Minibinder design against a Weeksellaceae DUF5348 protein

The target was a DUF5348 domain-containing protein from Weeksellaceae.

Target sequence: MTEYHVIFEVLKIEQELEQGSTIQIGERFVGLYYLDNKEIHFTDDNGQEWIFYDGDTCSIISKI

Starting binder: SRRARATGEPAKEANLTGAERIEKNYLVEKYSNKIRVILRERLGPSDAKIERIVRQLKYASRSAEPEEVLKIHAAVLLYNYGNPDAFELLLQ

All complexes described here were modelled, and all binding outcomes were predicted from those models rather than measured.

In step 1, R2K left the design an equally good binder in the prediction. R2, in the binder's N-terminal loop, lay against target Y53, and lysine, another long, positively charged side chain, did the same. The starting design remained the running best.

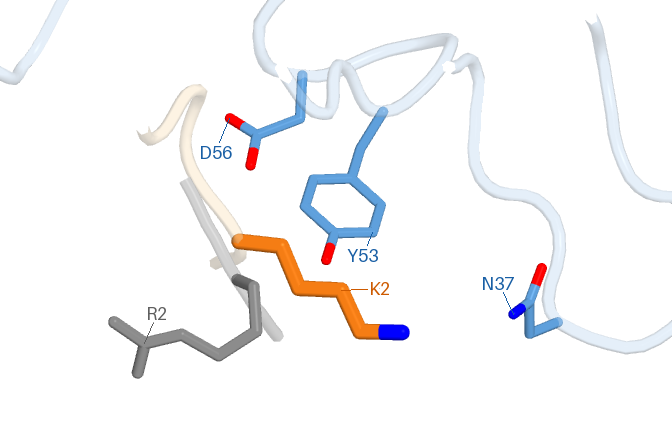
R2K near target N37, Y53 and D56, with the old side chain in gray, the new one in orange and target residues in blue. These views use one predicted model apiece and draw its polar contacts as dashes; only those that persist from model to model count as bonds in the text.

In step 2, R62G with V76E was likely a large setback. Binder R62, in helix 2, had formed a salt bridge with target E49, while V76, in helix 3, had rested on target I7, R28 and F29. The variant could not be placed reliably on the target. The removed salt bridge, a flexible glycine in a helix or a charge against a largely nonpolar patch could each have been responsible, and both changes were dropped.

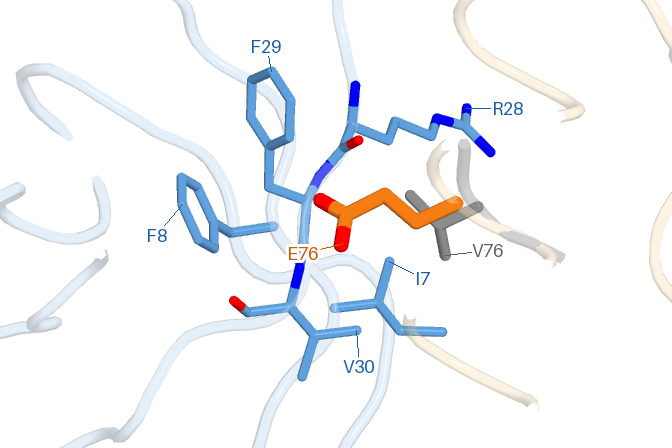
V76E laid onto the earlier design's pose, near target I7, R28, F29 and V30.

Step 3 combined R2P and A6D, and the variant's predicted engagement with the target remained steady. Binder position 2 traded target Y53 for E14. Further along the loop, A6 had touched target Q48 and made a backbone hydrogen bond to Q15, whereas D6 sat near the like charge of target E18. The contacts did not explain why this carried no clear cost. Neither change was kept.

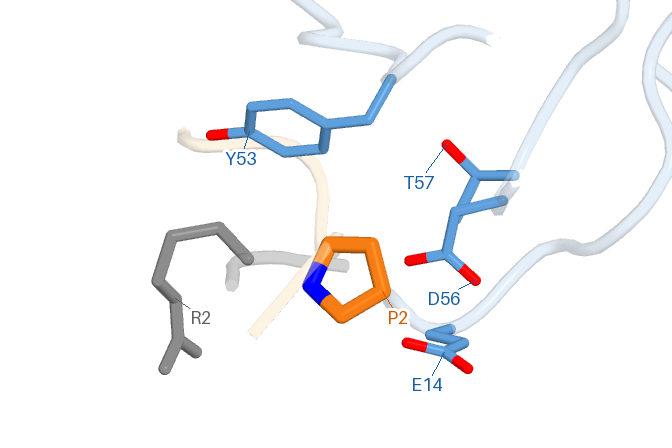
R2P with target E14, Y53, D56 and T57.

In step 4, A4F made the design a weaker predicted binder and was dropped. The small binder A4 had nestled against target F52 and T57, but phenylalanine only grazed Q15 and E49. The backbone hydrogen bonds from binder R5 to target I51 and from binder T7 to target E49 disappeared, as did the packing of binder R3 against target E14. The ring was probably too bulky to let the loop lie along the target's strand.

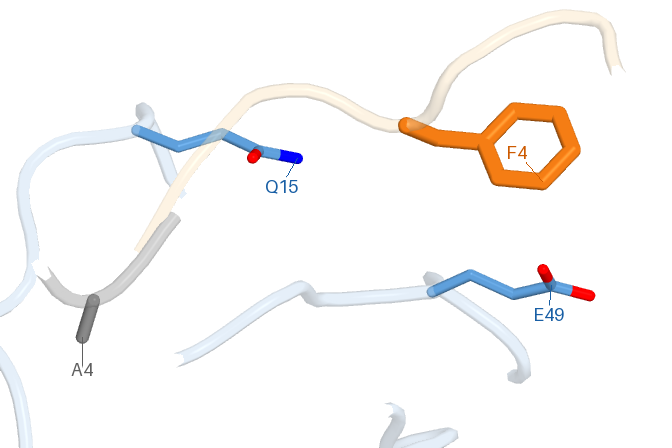
A4F near target Q15 and E49, with the old binder laid onto the new pose.

In step 5, V76D with Y79E was predicted to be a severe setback. Both helix 3 residues had touched target R28, and V76 had also met I7 and F29. Acids might seem suited to an arginine neighbour, but no dependable binding arrangement emerged, which suggested that nonpolar contact mattered more here. The pair was discarded.

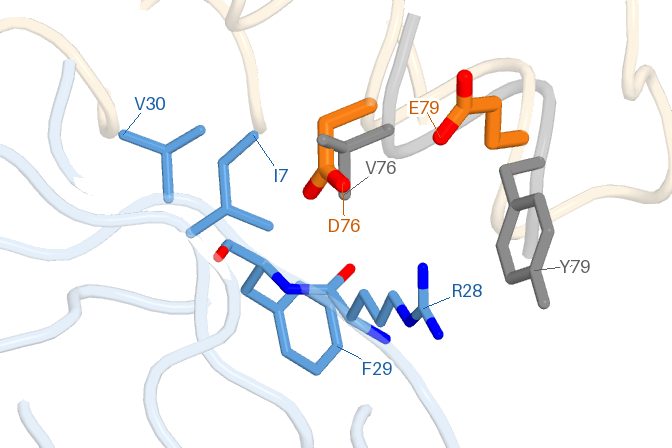
V76D and Y79E with target I7, R28, F29 and V30.

Step 6 paired R52K with V76E, and modelled engagement faded sharply, leaving the binder's placement uncertain. Binder R52, in helix 2, had only brushed target G20, T22 and D45, and lysine preserved its charge. Suspicion therefore fell on the acid at position 76, although this step did not isolate it. Neither change was carried forward.

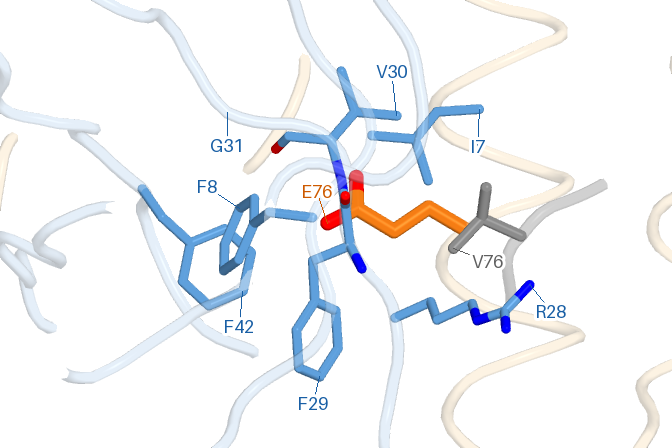
V76E laid onto the earlier design's pose, with target I7, R28, F29, V30 and F42.

In step 7, R3K and Y81F left a binder expected to be about as good. In the loop, K3 still lay against target E14 but lacked the arginine's salt bridge. In helix 3, removing the hydroxyl of Y81 ended its hydrogen bond and steady contact with target E27. Binder T7 also came away from target I51. These contacts appeared dispensable, but the running best stayed as it was.

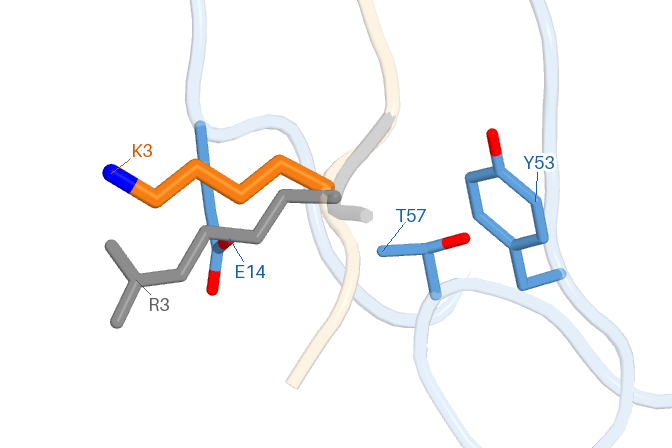
R3K with target E14, Y53 and T57.

In step 8, Y59F was likely a wash and was not kept. Phenylalanine in binder helix 2 covered the same target residues as tyrosine, namely T43, D45, N46 and G47. The ring seemed to supply the useful contact, with little help from the hydroxyl.

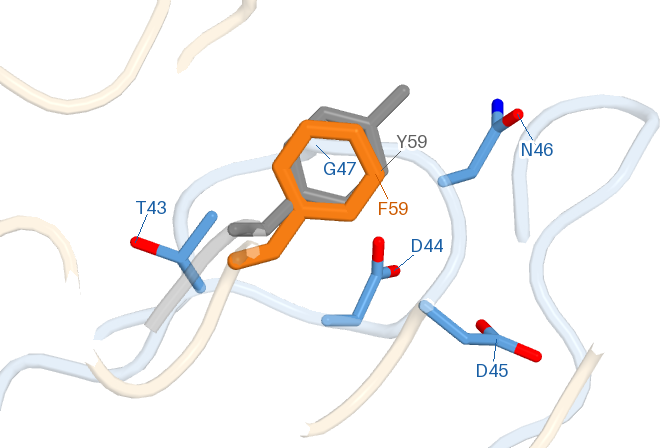
Y59F beside the target stretch from T43 to G47.

Step 9 introduced R5Y and A6K, and predicted engagement intensified. Binder Y5 retained the backbone hydrogen bond with target I51 and added packing against Q15, I51 and Y53. Binder K6 preserved the alanine's contacts with target Q15 and Q48, reached W50 and formed a salt bridge with E18. Elsewhere, binder H73 gained a hydrogen bond to the backbone of target V30. Broader aromatic contact and a complementary charge could both have helped, and the pair became part of the new running best.

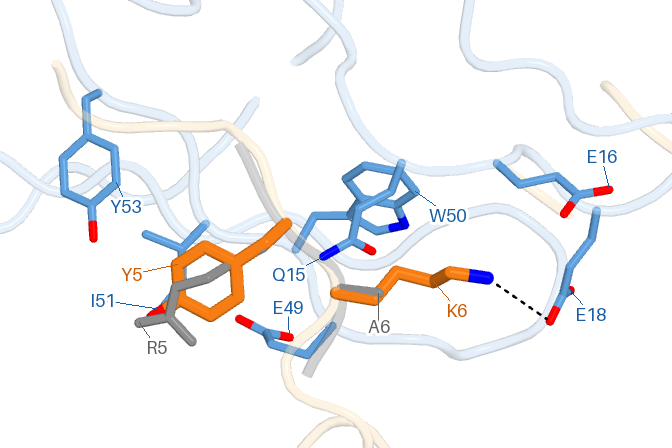
R5Y and A6K with target Q15, E18, W50, I51 and Y53.

In step 10, Y5R and K6S gave a weaker binder in the model and were dropped. Binder R5 held on to target Q15 and the backbone bond with I51, but no longer lay across I51 and Y53. Binder S6 found a hydrogen bond to the backbone of target E49 while giving up E18 and W50. Hydrogen bonds from binder A11 and H73 to the target backbone also vanished. The result supported the value of Y5 and K6 together without separating them.

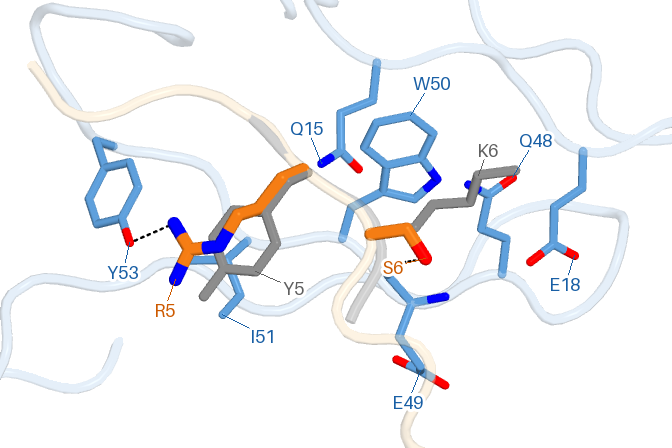
Y5R and K6S with target Q15, E18, E49, W50, I51 and Y53.

In step 11, V76D alone was likely a major setback and was rejected. With the binder's valine gone from target I7, R28 and F29, no convincing complex formed. An aspartate here was thus sufficient to do the damage, plausibly because a carboxylate is costly to strip of water and press against nonpolar groups. The same reasoning fitted the earlier variants containing V76E.

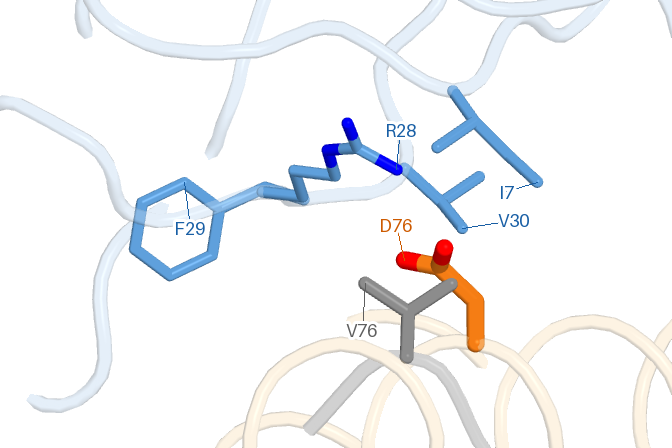
V76D with target I7, R28, F29 and V30.

In step 12, the Y5S variant's computed engagement faded. Serine lost the tyrosine's packing and backbone bond, making only glancing contact with target E49, W50 and I51. Its neighbours loosened too: binder K6 lost target E18 and W50, and binder T7 lost its backbone bond with target E49. A hydrogen bond gained between binder Y81 and target E27 did not compensate. The tyrosine apparently helped seat this stretch of the loop, and it was retained.

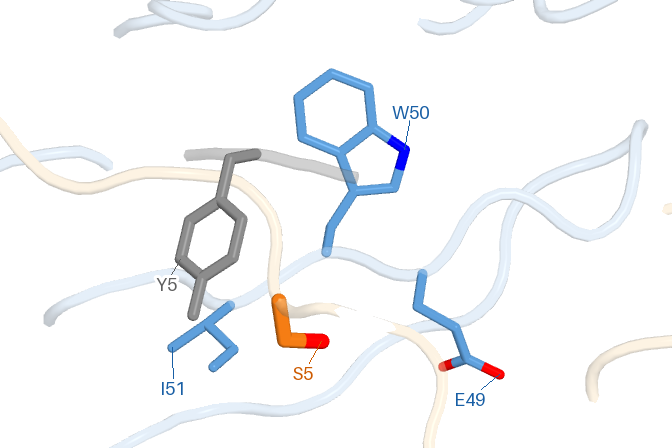
Y5S near target E49, W50 and I51, with the old binder laid onto the new pose.

In step 13, A4Q and H73Q left the design a weaker predicted binder. Binder Q4 kept the alanine's contacts with target W50, F52 and T57, adding I13 and hydrogen bonds to the backbone of K12 and E14. In helix 3, Q73 still touched target V30 but lost F29 and the hydrogen bond to the V30 backbone. Binder R3 and L77 stopped packing against target E14 and F29, respectively. Crowding in the loop or poorer contact from the helix may have outweighed the new bonds, and both changes were dropped.

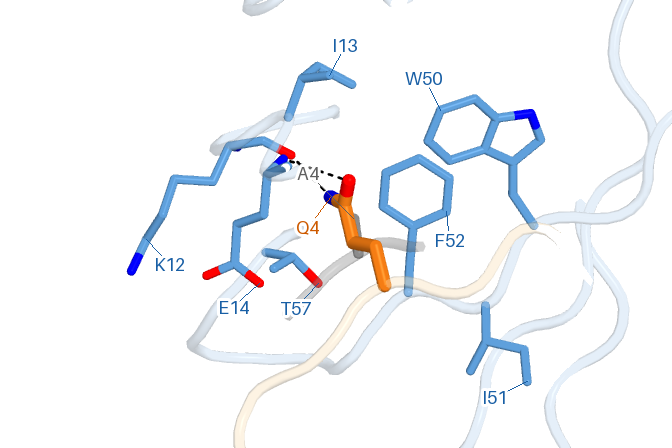
A4Q with target K12, I13, E14, W50, F52 and T57.

In step 14, Y5W with R52E was likely a setback. Binder W5 kept its packing and backbone bond with target I51 but lost Q15 and Y53. In the running best, binder R52 had bonded to the backbone of target G20 and formed a salt bridge with D45; glutamate instead touched T22 and brought a like charge near D45. Binder H73 also lost its bond to target V30. Repulsion and reduced ring contact were both plausible causes, and neither change was kept.

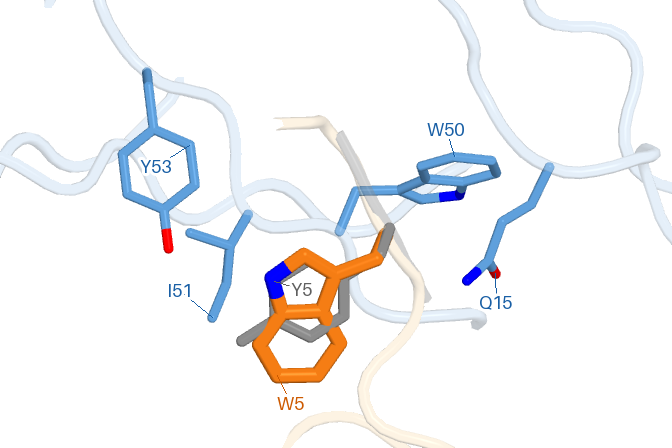
Y5W with target Q15, W50, I51 and Y53.

In step 15, the H73L variant's engagement was predicted to fade. Leucine did not take over the histidine's contacts with target F29 and V30, and the binder shifted. Binder K12 gained target E3 and L32, and binder R52 settled against target D45, but binder A11 lost target T43 and G47, and binder Y59 lost target N46. The change was dropped.

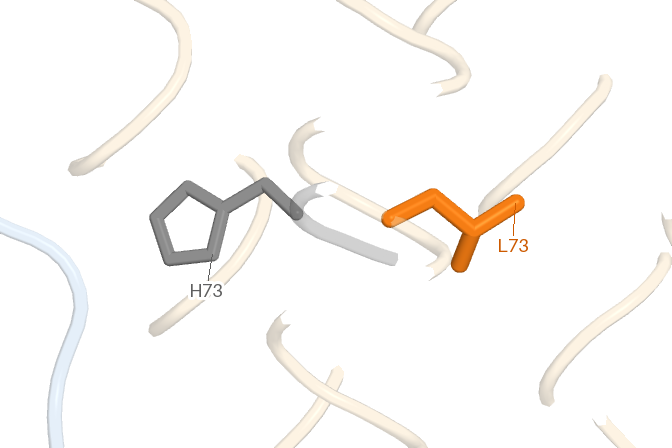
H73L with the old binder laid onto the new pose and no target residue close enough to draw.

In step 16, H73I left an equally good binder in the model. Isoleucine likewise made no lasting target contact, and the binder moved again. Binder A11 lost the same contacts and Q56 left target F42, while binder R52 packed against target D45, R55 formed a salt bridge with it, and binder A60 met target V30. These gains may have compensated, though the contacts did not clearly explain the difference from leucine. The running best kept H73.

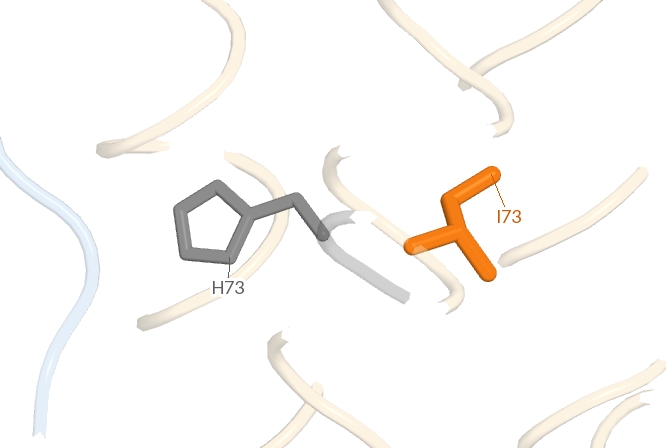
H73I with the old binder laid onto the new pose and no target residue within drawing distance.

In step 17, S63T was predicted to be a large improvement. Binder S63, in helix 2, had no consistent partner, whereas threonine hydrogen-bonded to target H5 and rested on L32. Its extra methyl group probably supplied nonpolar contact while helping to orient the hydroxyl. Binder R52 also gained hydrogen bonds to target T22 and a salt bridge with E27, although binder Y5, T7 and A11 lost packing against target Q15, E49 and T43, respectively. This variant became the running best.

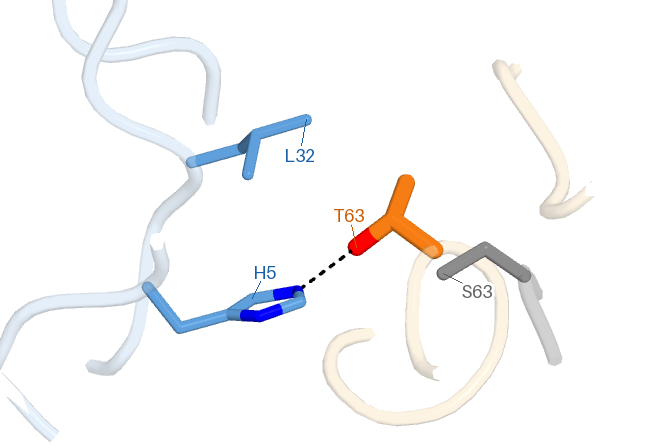
S63T with target H5 and L32.

In step 18, the S1N variant's modelled engagement held steady. The binder's first residue had only skimmed target K12 and D56, and asparagine found no stable contact, so little seemed to be at stake at this tip. The change was not adopted.

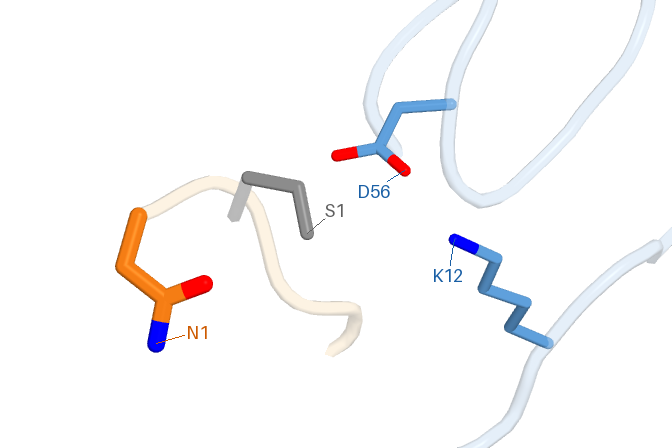
S1N with target K12 and D56.

In step 19, R2K again left the design an equally good predicted binder and was not kept. Both residues lay against target Y53 and hydrogen-bonded to target D56 through the binder's backbone, so neither contact required arginine in particular.

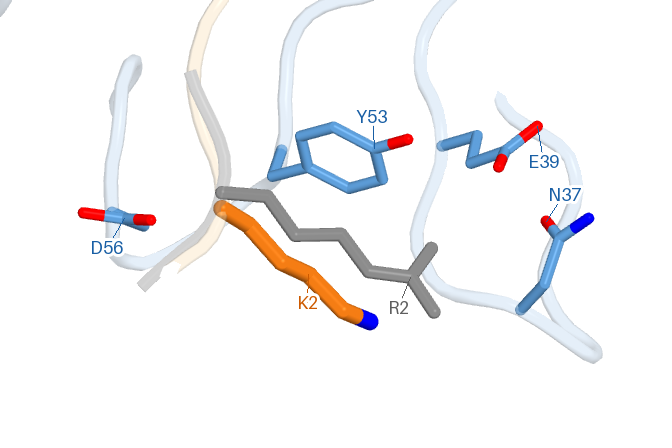
R2K with target N37, E39, Y53 and D56.

The overall best was the design from step 17, carrying R5Y, A6K and S63T. It had a confidently modelled interface and was predicted to bind far better than the start.

Final binder: SRRAYKTGEPAKEANLTGAERIEKNYLVEKYSNKIRVILRERLGPSDAKIERIVRQLKYASRTAEPEEVLKIHAAVLLYNYGNPDAFELLLQ

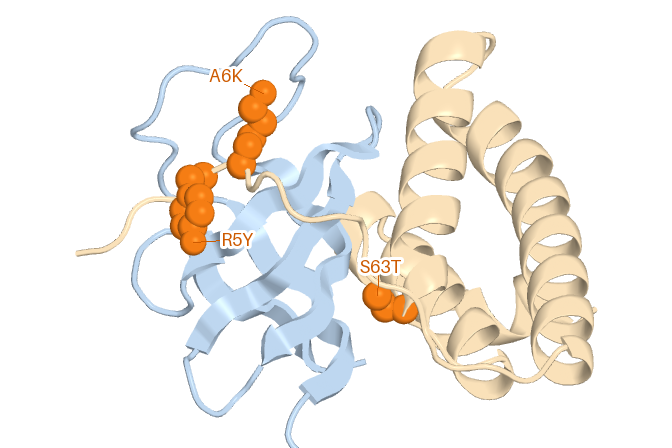
The whole final complex, with the target in pale blue, the binder in pale orange and the side chains that differ from the start as orange spheres.

Taken together, the predictions favored a binder whose N-terminal loop paired through its backbone with target E49 and I51. That loop did best with a small alanine at position 4 against target F52 and T57, a tyrosine at 5 over target I51 and Y53, and a lysine at 6 reaching target E18 and W50, although the lysine was never tested alone. Phenylalanine at 4 and serine at 5 each disrupted the pairing and were disfavored. Positions 1 to 3 tolerated the changes tried.

In binder helix 2, the predictions most clearly favored threonine at 63, offering a hydroxyl to target H5 and nonpolar contact to L32. Either tyrosine or phenylalanine served at 59. Binder R52 and R55 complemented target D45 in the final model, and an acid at 52 looked unfavorable, though it was tried only in a pair.

In binder helix 3, the predictions favored keeping valine at 76 and, above all, avoiding an acid there. Position 73 accepted histidine or isoleucine but did worse with leucine. Neither position was among the final model's main contacts, where binder I72, A75, Y79 and N80 carried this helix's share of the interface around target I7, R28, V30 and I64. That arrangement still pointed to an uncharged, mostly nonpolar helix face as the best match for this part of the target.